Interviewer: The target is a sulfhydryl oxidase: MHSGCPLNRRELGRASWAFLHTMAAFYPEEATPEKQKEMEEFMWTFASVYPCGYCGDTTWQEMMRHPPQVKTRSEFTQWMCELHNEVNDRLGKEQFDCSKVEERWRTGPPDGSCK

The starting binder is a nanobody: QVQLVESGGGLVQAGGSLRLSCAASGYTGSYYAMGWFRQAPGKEREGVAAMKEDNGSLLYADSVKGRFTISRDKGKNTVYLQMDSLKPEDTATYYCAALLPRPGGRISLQWGQGTQVTVSS

Here is the predicted structure of the unmutated complex.
């Protein structure tokens, strides 16, 4: 049982990625120009304020290489998955299969096995 | 209303140096970050270097580390990219970008028009 301790870097990262992926999975199928600007600005703001200097700098560097793709839900979910995979690669972690982002974060597996 | 104007591009021989400048006009406050991107013909735009205001981080693409240096002029909203030991693969249009605060707590990403850098062998 946790004793009310603050989240460590790994725990914060897990929670943050779950939020970001879910947010992308529920993005409009085709976003209006206004929504696109709003989401692009949100992603840069999020990366700018993230409370882990190394983590934020790594995310920032990858976002500088590949700016947010926010025109459609399909683009945004793919971009988010690729961003996460670049961060995982730098940390020596397993890669996600980006062809599976919709089932992982929105619909669940087609065989109905979600708990 | 914010405009970013790049300058300093040109033709240089391999091994040479150039210094790019990016001046922000129409804005007098602090920025969250400024940086440089580049795009070669037929390729995607890629980040080259960035400077974050809030934590002081300097970020560089692996391909330019040790050769390029980003810096700023404290008295002006101007950022520089010193490019040394230039290689033909550095040939690209170089764009300045700035992440700026806006009224209402929003953040705006602004791009310059670009300046051409050509490195001949």
């Amino acid at each position: 049982m946790h004793s009310g301790c603050p989240l460590n870097r790994r725990e914060l990262g897990r929670a943050s990625w779950a939020f970001l992926h879910t947010m992308a999975a529920f993005y409009p199928e085709e976003a209006t120009p206004e929504k696109q600007k709003e989401m692009e600005e949100f992603m840069w703001t999020f990366a700018s304020v993230y409370p882990c200097g190394y983590c934020g700098d790594t995310t920032w560097q990858e976002m500088m290489r590949h700016p947010p793709q926010v025109k459609t839900r399909s683009e945004f979910t793919q971009w988010m998955c690729e961003l996460h995979n670049e961060v995982n690669d730098r940390l020596g972690k397993e890669q996600f299969d980006c062809s599976k982002v919709e089932e992982r974060w929105r619909t669940g597996p087609p065989d109905g096995s979600c708990k | 209303q914010v405009q970013l104007v790049e300058s300093g591009g040109g033709l240089v021989q391999a091994g040479g140096s150039l210094r790019l400048s990016c001046a922000a006009s129409g804005y007098t406050g602090s920025y969250y970050a400024m940086g440089w991107f580049r795009q070669a013909p037929g390729k995607e735009r890629e980040g080259v270097a960035a400077m974050k205001e809030d934590n002081g981080s300097l970020l560089y693409a692996d391909s330019v580390k040790g050769r390029f240096t980003i810096s700023r002029d404290k008295g002006k909203n101007t950022v520089y990219l010193q490019m040394d030991s230039l290689k033909p693969e550095d040939t690209a249009t170089y764009y300045c970008a700035a992440l700026l605060p806006r009224p209402g707590g929003r953040i705006s990403l602004q791009w310059g028009q670009g300046t051409q850098v050509t490195v001949s062998s």

How does it sit?

Designer: It lies mainly against helices. With each chain numbered sequentially, its CDR3 covers target Trp44 and Thr45, all three CDRs reach target Trp60, and CDR2 and the framework meet target Met64. All structures and outcomes here are computed, not measured.

Interviewer: With that as the template, what does p.Asn55Gln/p.Ser108Asp/p.Leu109Met do?

Designer: Binder Asn55 and Ser108 graze target Asp57 and Glu41, respectively, while Leu109 rests on target Trp44. The set is predicted to be neutral. Met109 adds contacts with target Glu40 and Glu41, perhaps offset by repulsion between Asp108 and that same Glu41.

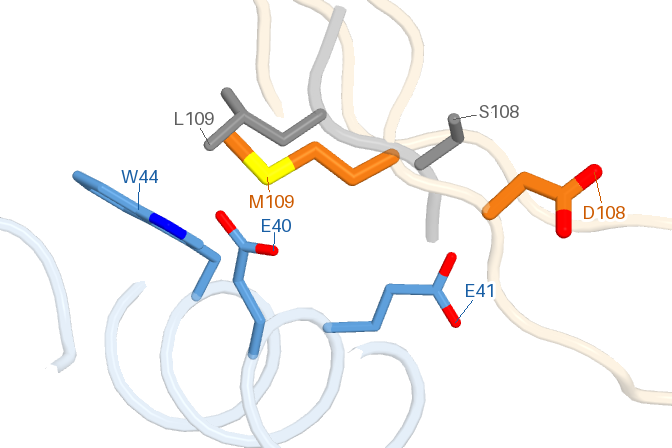
Binder p.Leu109Met/p.Ser108Asp beside target Glu40, Glu41 and Trp44, with old side chains gray, new ones orange and target residues blue. Throughout, dashed lines are the polar contacts of just the one model drawn; the text follows the consensus of the predictions, so the two can differ.

Interviewer: And p.Tyr32Asp/p.Gly35Asp/p.Leu59Gly?

Designer: Binder Tyr32 brushes target Ser48, Gly35 has no stable partner, and Leu59 lies against target Asp57 and Trp60. Predicted affinity decreases, and no reliable pose emerges. Lost leucine packing or the added charges could be responsible.

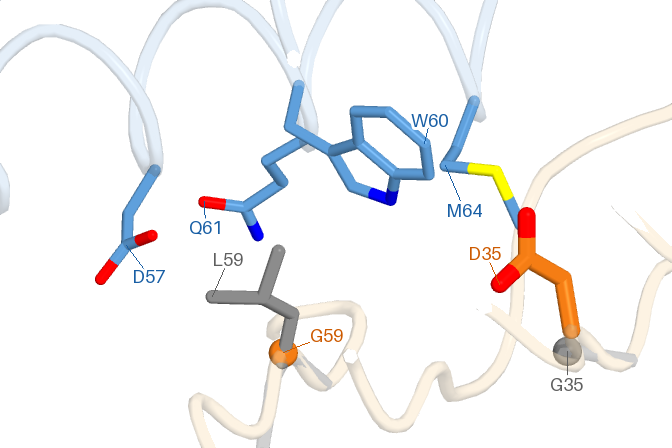
Binder p.Leu59Gly/p.Gly35Asp overlaid on the template's pose, near target Asp57, Trp60 and Met64.

Interviewer: What about p.Asp54Glu/p.Ile107Asp/p.Leu109Phe?

Designer: Binder Asp54 skims target Ser48, while Ile107 and Leu109 meet target Thr45 and Trp44. The design ranks about level with the template. Phe109 covers target Glu41 and Trp44, but Asp107 loses steady contact, so gains and losses may cancel.

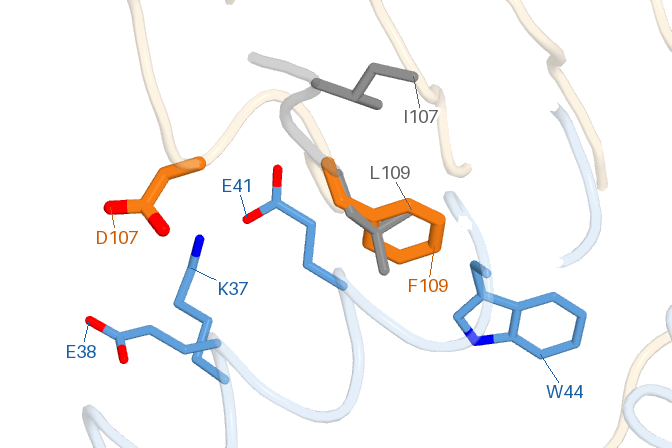
Binder p.Leu109Phe/p.Ile107Asp near target Glu41 and Trp44, with the template overlaid on the new pose.

Interviewer: And p.Leu109Val alone?

Designer: It shortens the side chain on target Trp44. Predicted affinity increases, making this the template. Val109 keeps that contact, adds target Glu40 and forms a backbone hydrogen bond with target Lys37. Its compactness probably lets the loop settle closer.

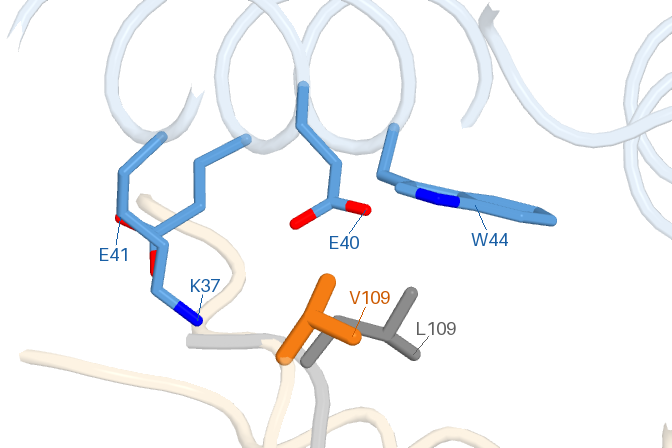
Binder p.Leu109Val beside target Lys37, Glu40 and Trp44.

Interviewer: How does p.Tyr32Phe/p.Ala50Arg/p.Leu59Phe fare?

Designer: Here binder Tyr32 touches target Trp60, Ala50 touches target Met64, and Leu59 spans target Gln61, Met64 and Arg65. The set is computed to be strongly unfavorable, with no dependable pose. Arginine may not fit alanine's space, though its effect isn't isolated.

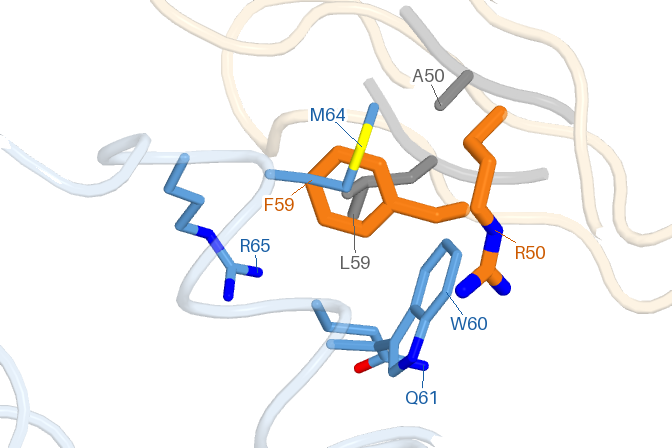
Binder p.Leu59Phe/p.Ala50Arg near target Trp60, Gln61, Met64 and Arg65.

Interviewer: What about p.Leu59Tyr/p.Arg106Trp?

Designer: Binder Leu59 has those same partners, and Arg106 hardly reaches target Thr45. The pair is predicted to stabilize the complex greatly, and this design becomes the template. Tyr59 adds target Trp60 to leucine's contacts. Trp106 lies across target Glu41, Phe42 and Thr45, hydrogen-bonding to the glutamate. Broad aromatic surfaces plausibly cover these helices better, but neither substitution can take sole credit.

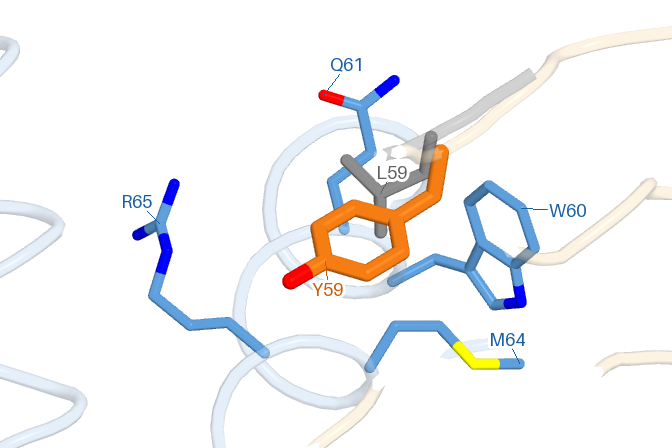
Binder p.Leu59Tyr beside target Trp60, Gln61, Met64 and Arg65.

Interviewer: And p.Val109Lys?

Designer: Binder Val109 nestles against target Glu40, Glu41 and Trp44, with backbone hydrogen bonds to target Lys37 and Glu41. The design ranks lower. Lys109 gains a salt bridge with target Glu40, but those hydrogen bonds disappear, as does binder Trp106's. The charge pair apparently cannot make up for a poorer fit.

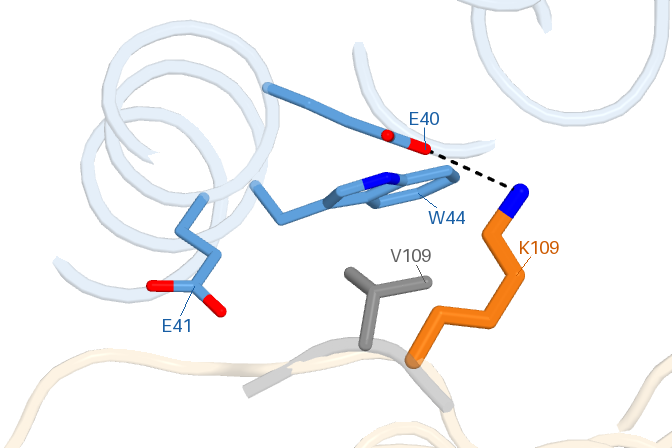
Binder p.Val109Lys beside target Glu40, Glu41 and Trp44.

Interviewer: What does p.Leu99Ala do?

Designer: Binder Leu99 leans on target Trp44. Predicted affinity decreases sharply. Alanine makes no lasting contact, and binder Trp106 and Val109 also lose some packing, suggesting that leucine helps seat the rest of CDR3.

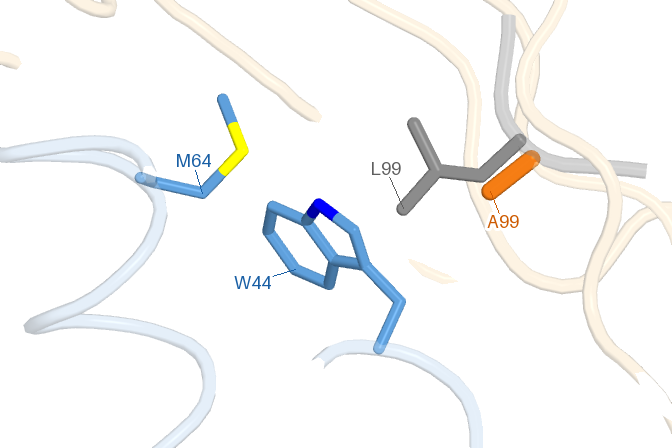
Binder p.Leu99Ala near target Trp44 and Met64.

Interviewer: And p.Ile107Lys?

Designer: Binder Ile107 contacts target Trp44, Thr45 and Ser48, with a backbone hydrogen bond to the threonine. The substitution is predicted to be highly deleterious, leaving the pose uncertain. A long, positively charged side chain probably cannot reproduce isoleucine's branched packing.

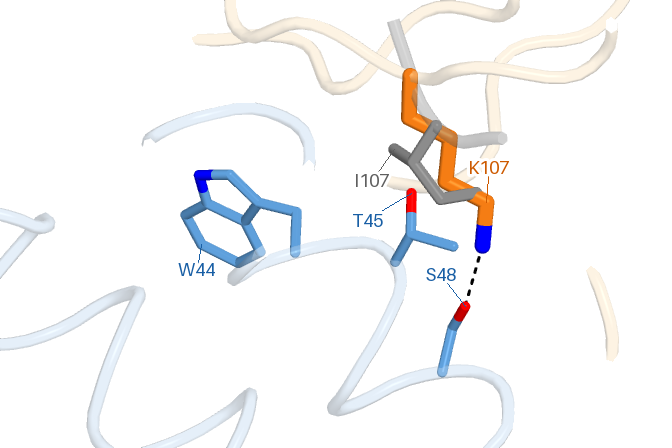
Binder p.Ile107Lys near target Trp44, Thr45 and Ser48.

Interviewer: What about p.Lys52Tyr?

Designer: Binder Lys52 forms a salt bridge with target Asp57 and lies along target Trp60. This design ranks far lower and cannot be placed reliably. The rigid ring may crowd the site, and how much the lost charge matters is unclear.

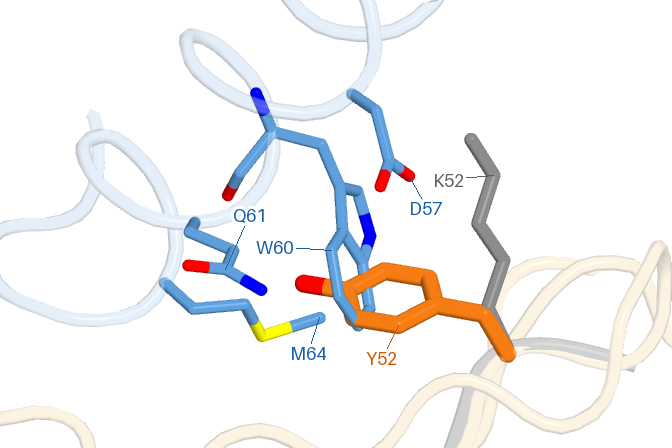
Binder p.Lys52Tyr overlaid on the template's pose, near target Asp57 and Trp60.

Interviewer: And p.Ala50Phe/p.Ser57Lys/p.Ile107Gln?

Designer: Binder Ala50 abuts target Trp60 and Met64, Ser57 grazes target Asp57, Trp60 and Gln61, and Ile107 holds the patch around target Thr45. The set is predicted to destabilize the complex severely. No trustworthy pose results, so crowding by Phe50 and lost isoleucine packing are only possibilities.

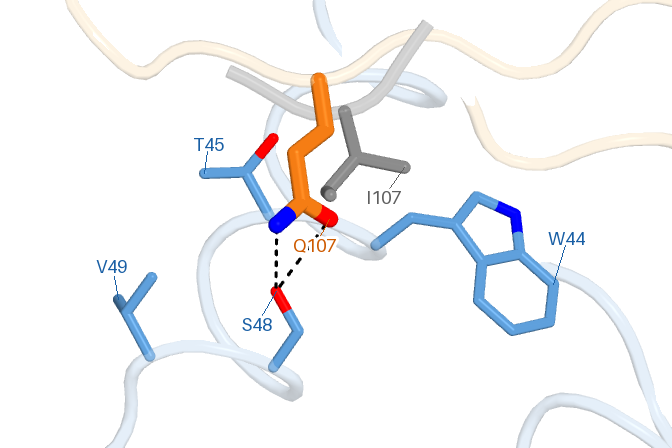
Binder p.Ile107Gln near target Trp44, Thr45, Ser48 and Val49.

Interviewer: How does p.Ala33Asp/p.Ser57Lys/p.Ser108Lys fare?

Designer: Binder Ala33 and Ser57 make only glancing contacts around target Trp60, and Ser108 hydrogen-bonds to target Glu41. The combination is predicted to be beneficial and becomes the template. Asp33 hydrogen-bonds to target Trp60, and Lys57 stretches over target Asp57, Trp60 and Gln61. Together these seem to outweigh binder Lys52 losing its salt bridge and Lys108 approaching the like charge of target Lys37.

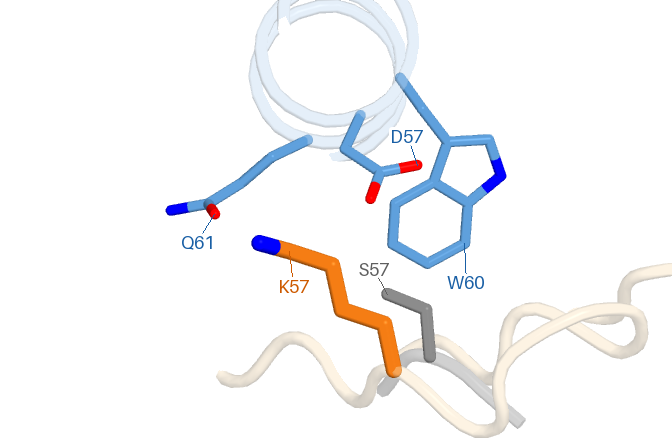
Binder p.Ser57Lys beside target Asp57, Trp60 and Gln61.

Interviewer: What about p.Trp106His/p.Ile107Leu?

Designer: Binder Trp106 covers target Glu41, Phe42 and Thr45, and Ile107 covers target Trp44, Thr45 and Ser48. Predicted affinity decreases greatly. His106 scarcely reaches the helix, and Leu107 loses target Ser48. Size and shape appear to matter even among chemically related residues.

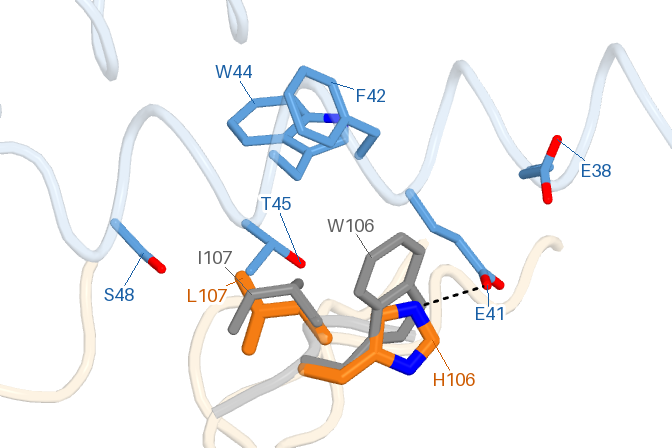
Binder p.Ile107Leu/p.Trp106His near target Glu41, Phe42, Trp44, Thr45 and Ser48.

Interviewer: And p.Asn55Asp/p.Leu99Asp?

Designer: Binder Asn55 now hydrogen-bonds to target Asp57, and Leu99 bridges target Trp44 and Met64. The pair is computed to be very unfavorable, with the pose unresolved. One new carboxylate would face another acid and the other a hydrophobic patch, so either could be costly.

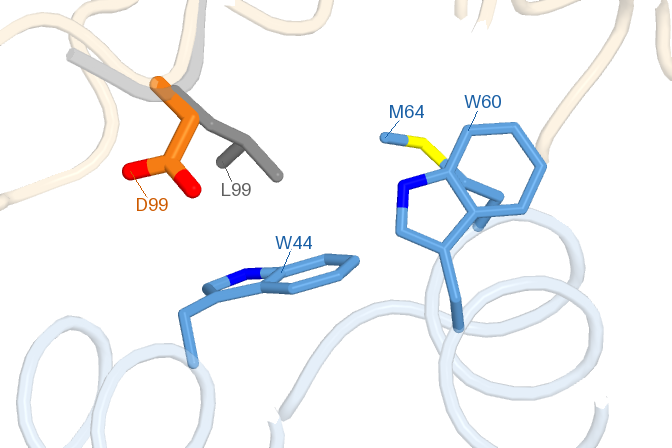
Binder p.Leu99Asp overlaid on the template's pose, near target Trp44, Trp60 and Met64.

Interviewer: What does p.Tyr59Leu/p.Trp106Arg/p.Val109Ile do?

Designer: Binder Tyr59 spans target Trp60, Gln61, Met64 and Arg65, while Trp106 and Val109 grip the helix around target Glu41. The design ranks much lower. Leu59 keeps only target Gln61, Arg106 trades packing for a salt bridge with target Glu41, and Ile109 lacks valine's backbone hydrogen bonds. Reduced surface coverage is a likely cause.

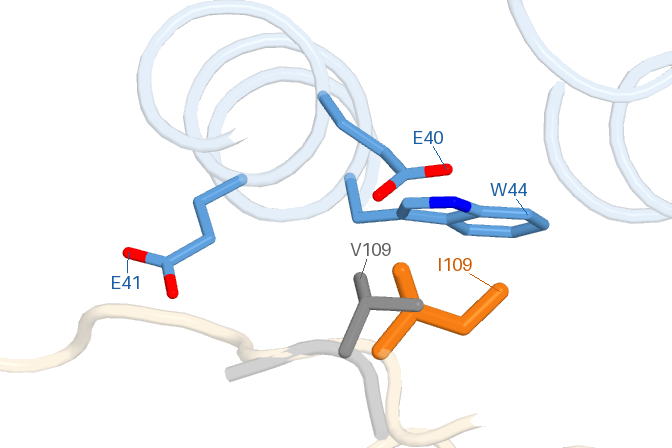
Binder p.Val109Ile beside target Glu40, Glu41 and Trp44.

Interviewer: And p.Asp33Tyr/p.Trp106Leu/p.Val109Lys?

Designer: Binder Asp33 hydrogen-bonds to target Trp60, and Trp106 and Val109 both do so to target Glu41. The set is predicted to be strongly deleterious and yields no credible pose. Lys109 is already unfavorable alone in an earlier template, and the other substitutions may compound that.

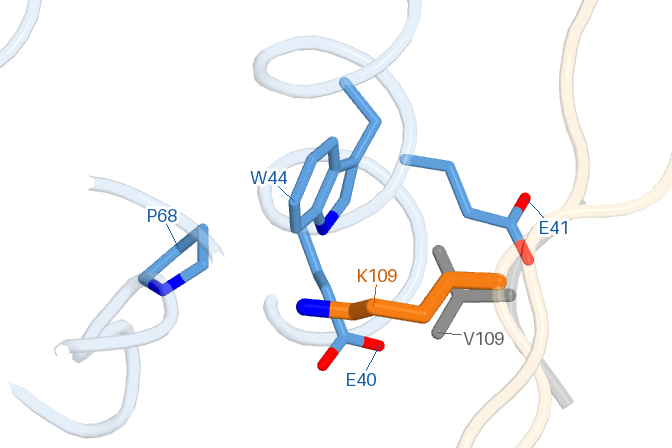
Binder p.Val109Lys overlaid on the template's pose, near target Glu40, Glu41 and Trp44.

Interviewer: Which design ranks highest overall?

Designer: The one carrying p.Ala33Asp/p.Ser57Lys/p.Leu59Tyr/p.Arg106Trp/p.Ser108Lys/p.Leu109Val. It ranks far above the start, with a confidently predicted interface. Its sequence is: QVQLVESGGGLVQAGGSLRLSCAASGYTGSYYDMGWFRQAPGKEREGVAAMKEDNGKLYYADSVKGRFTISRDKGKNTVYLQMDSLKPEDTATYYCAALLPRPGGWIKVQWGQGTQVTVSS

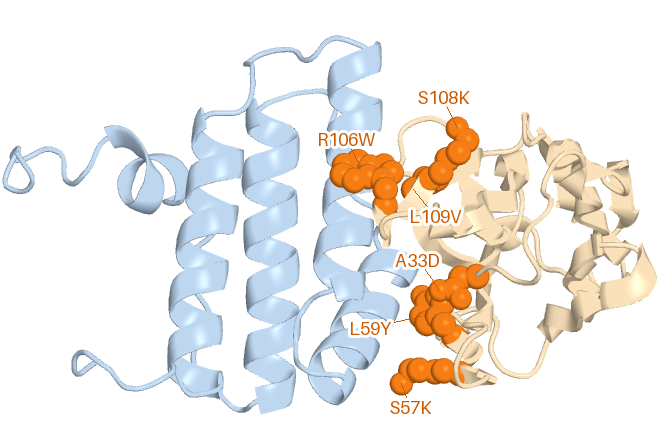
The whole final complex, with the target pale blue, the binder pale orange and the substituted side chains as orange spheres.

Interviewer: What does this target want from a binder?

Designer: The predictions favor close packing around target Trp44 and Trp60. Around the first, that means a hydrophobic CDR3: Leu99 for reach, a large aromatic Trp106, a branched Ile107 and a compact Val109 that permits backbone hydrogen bonds.

Around target Trp60 and Met64, they favor keeping binder Lys52, alongside an aromatic Tyr59, a long Lys57, a hydrogen-bond acceptor at 33 and a small residue at 50, though the evidence for those four comes from combined substitutions.

They argue against shrinking binder Leu99, putting lysine at 107 or 109, adding bulky side chains at 50 or 52, and giving up close packing to gain a salt bridge with the target's glutamates.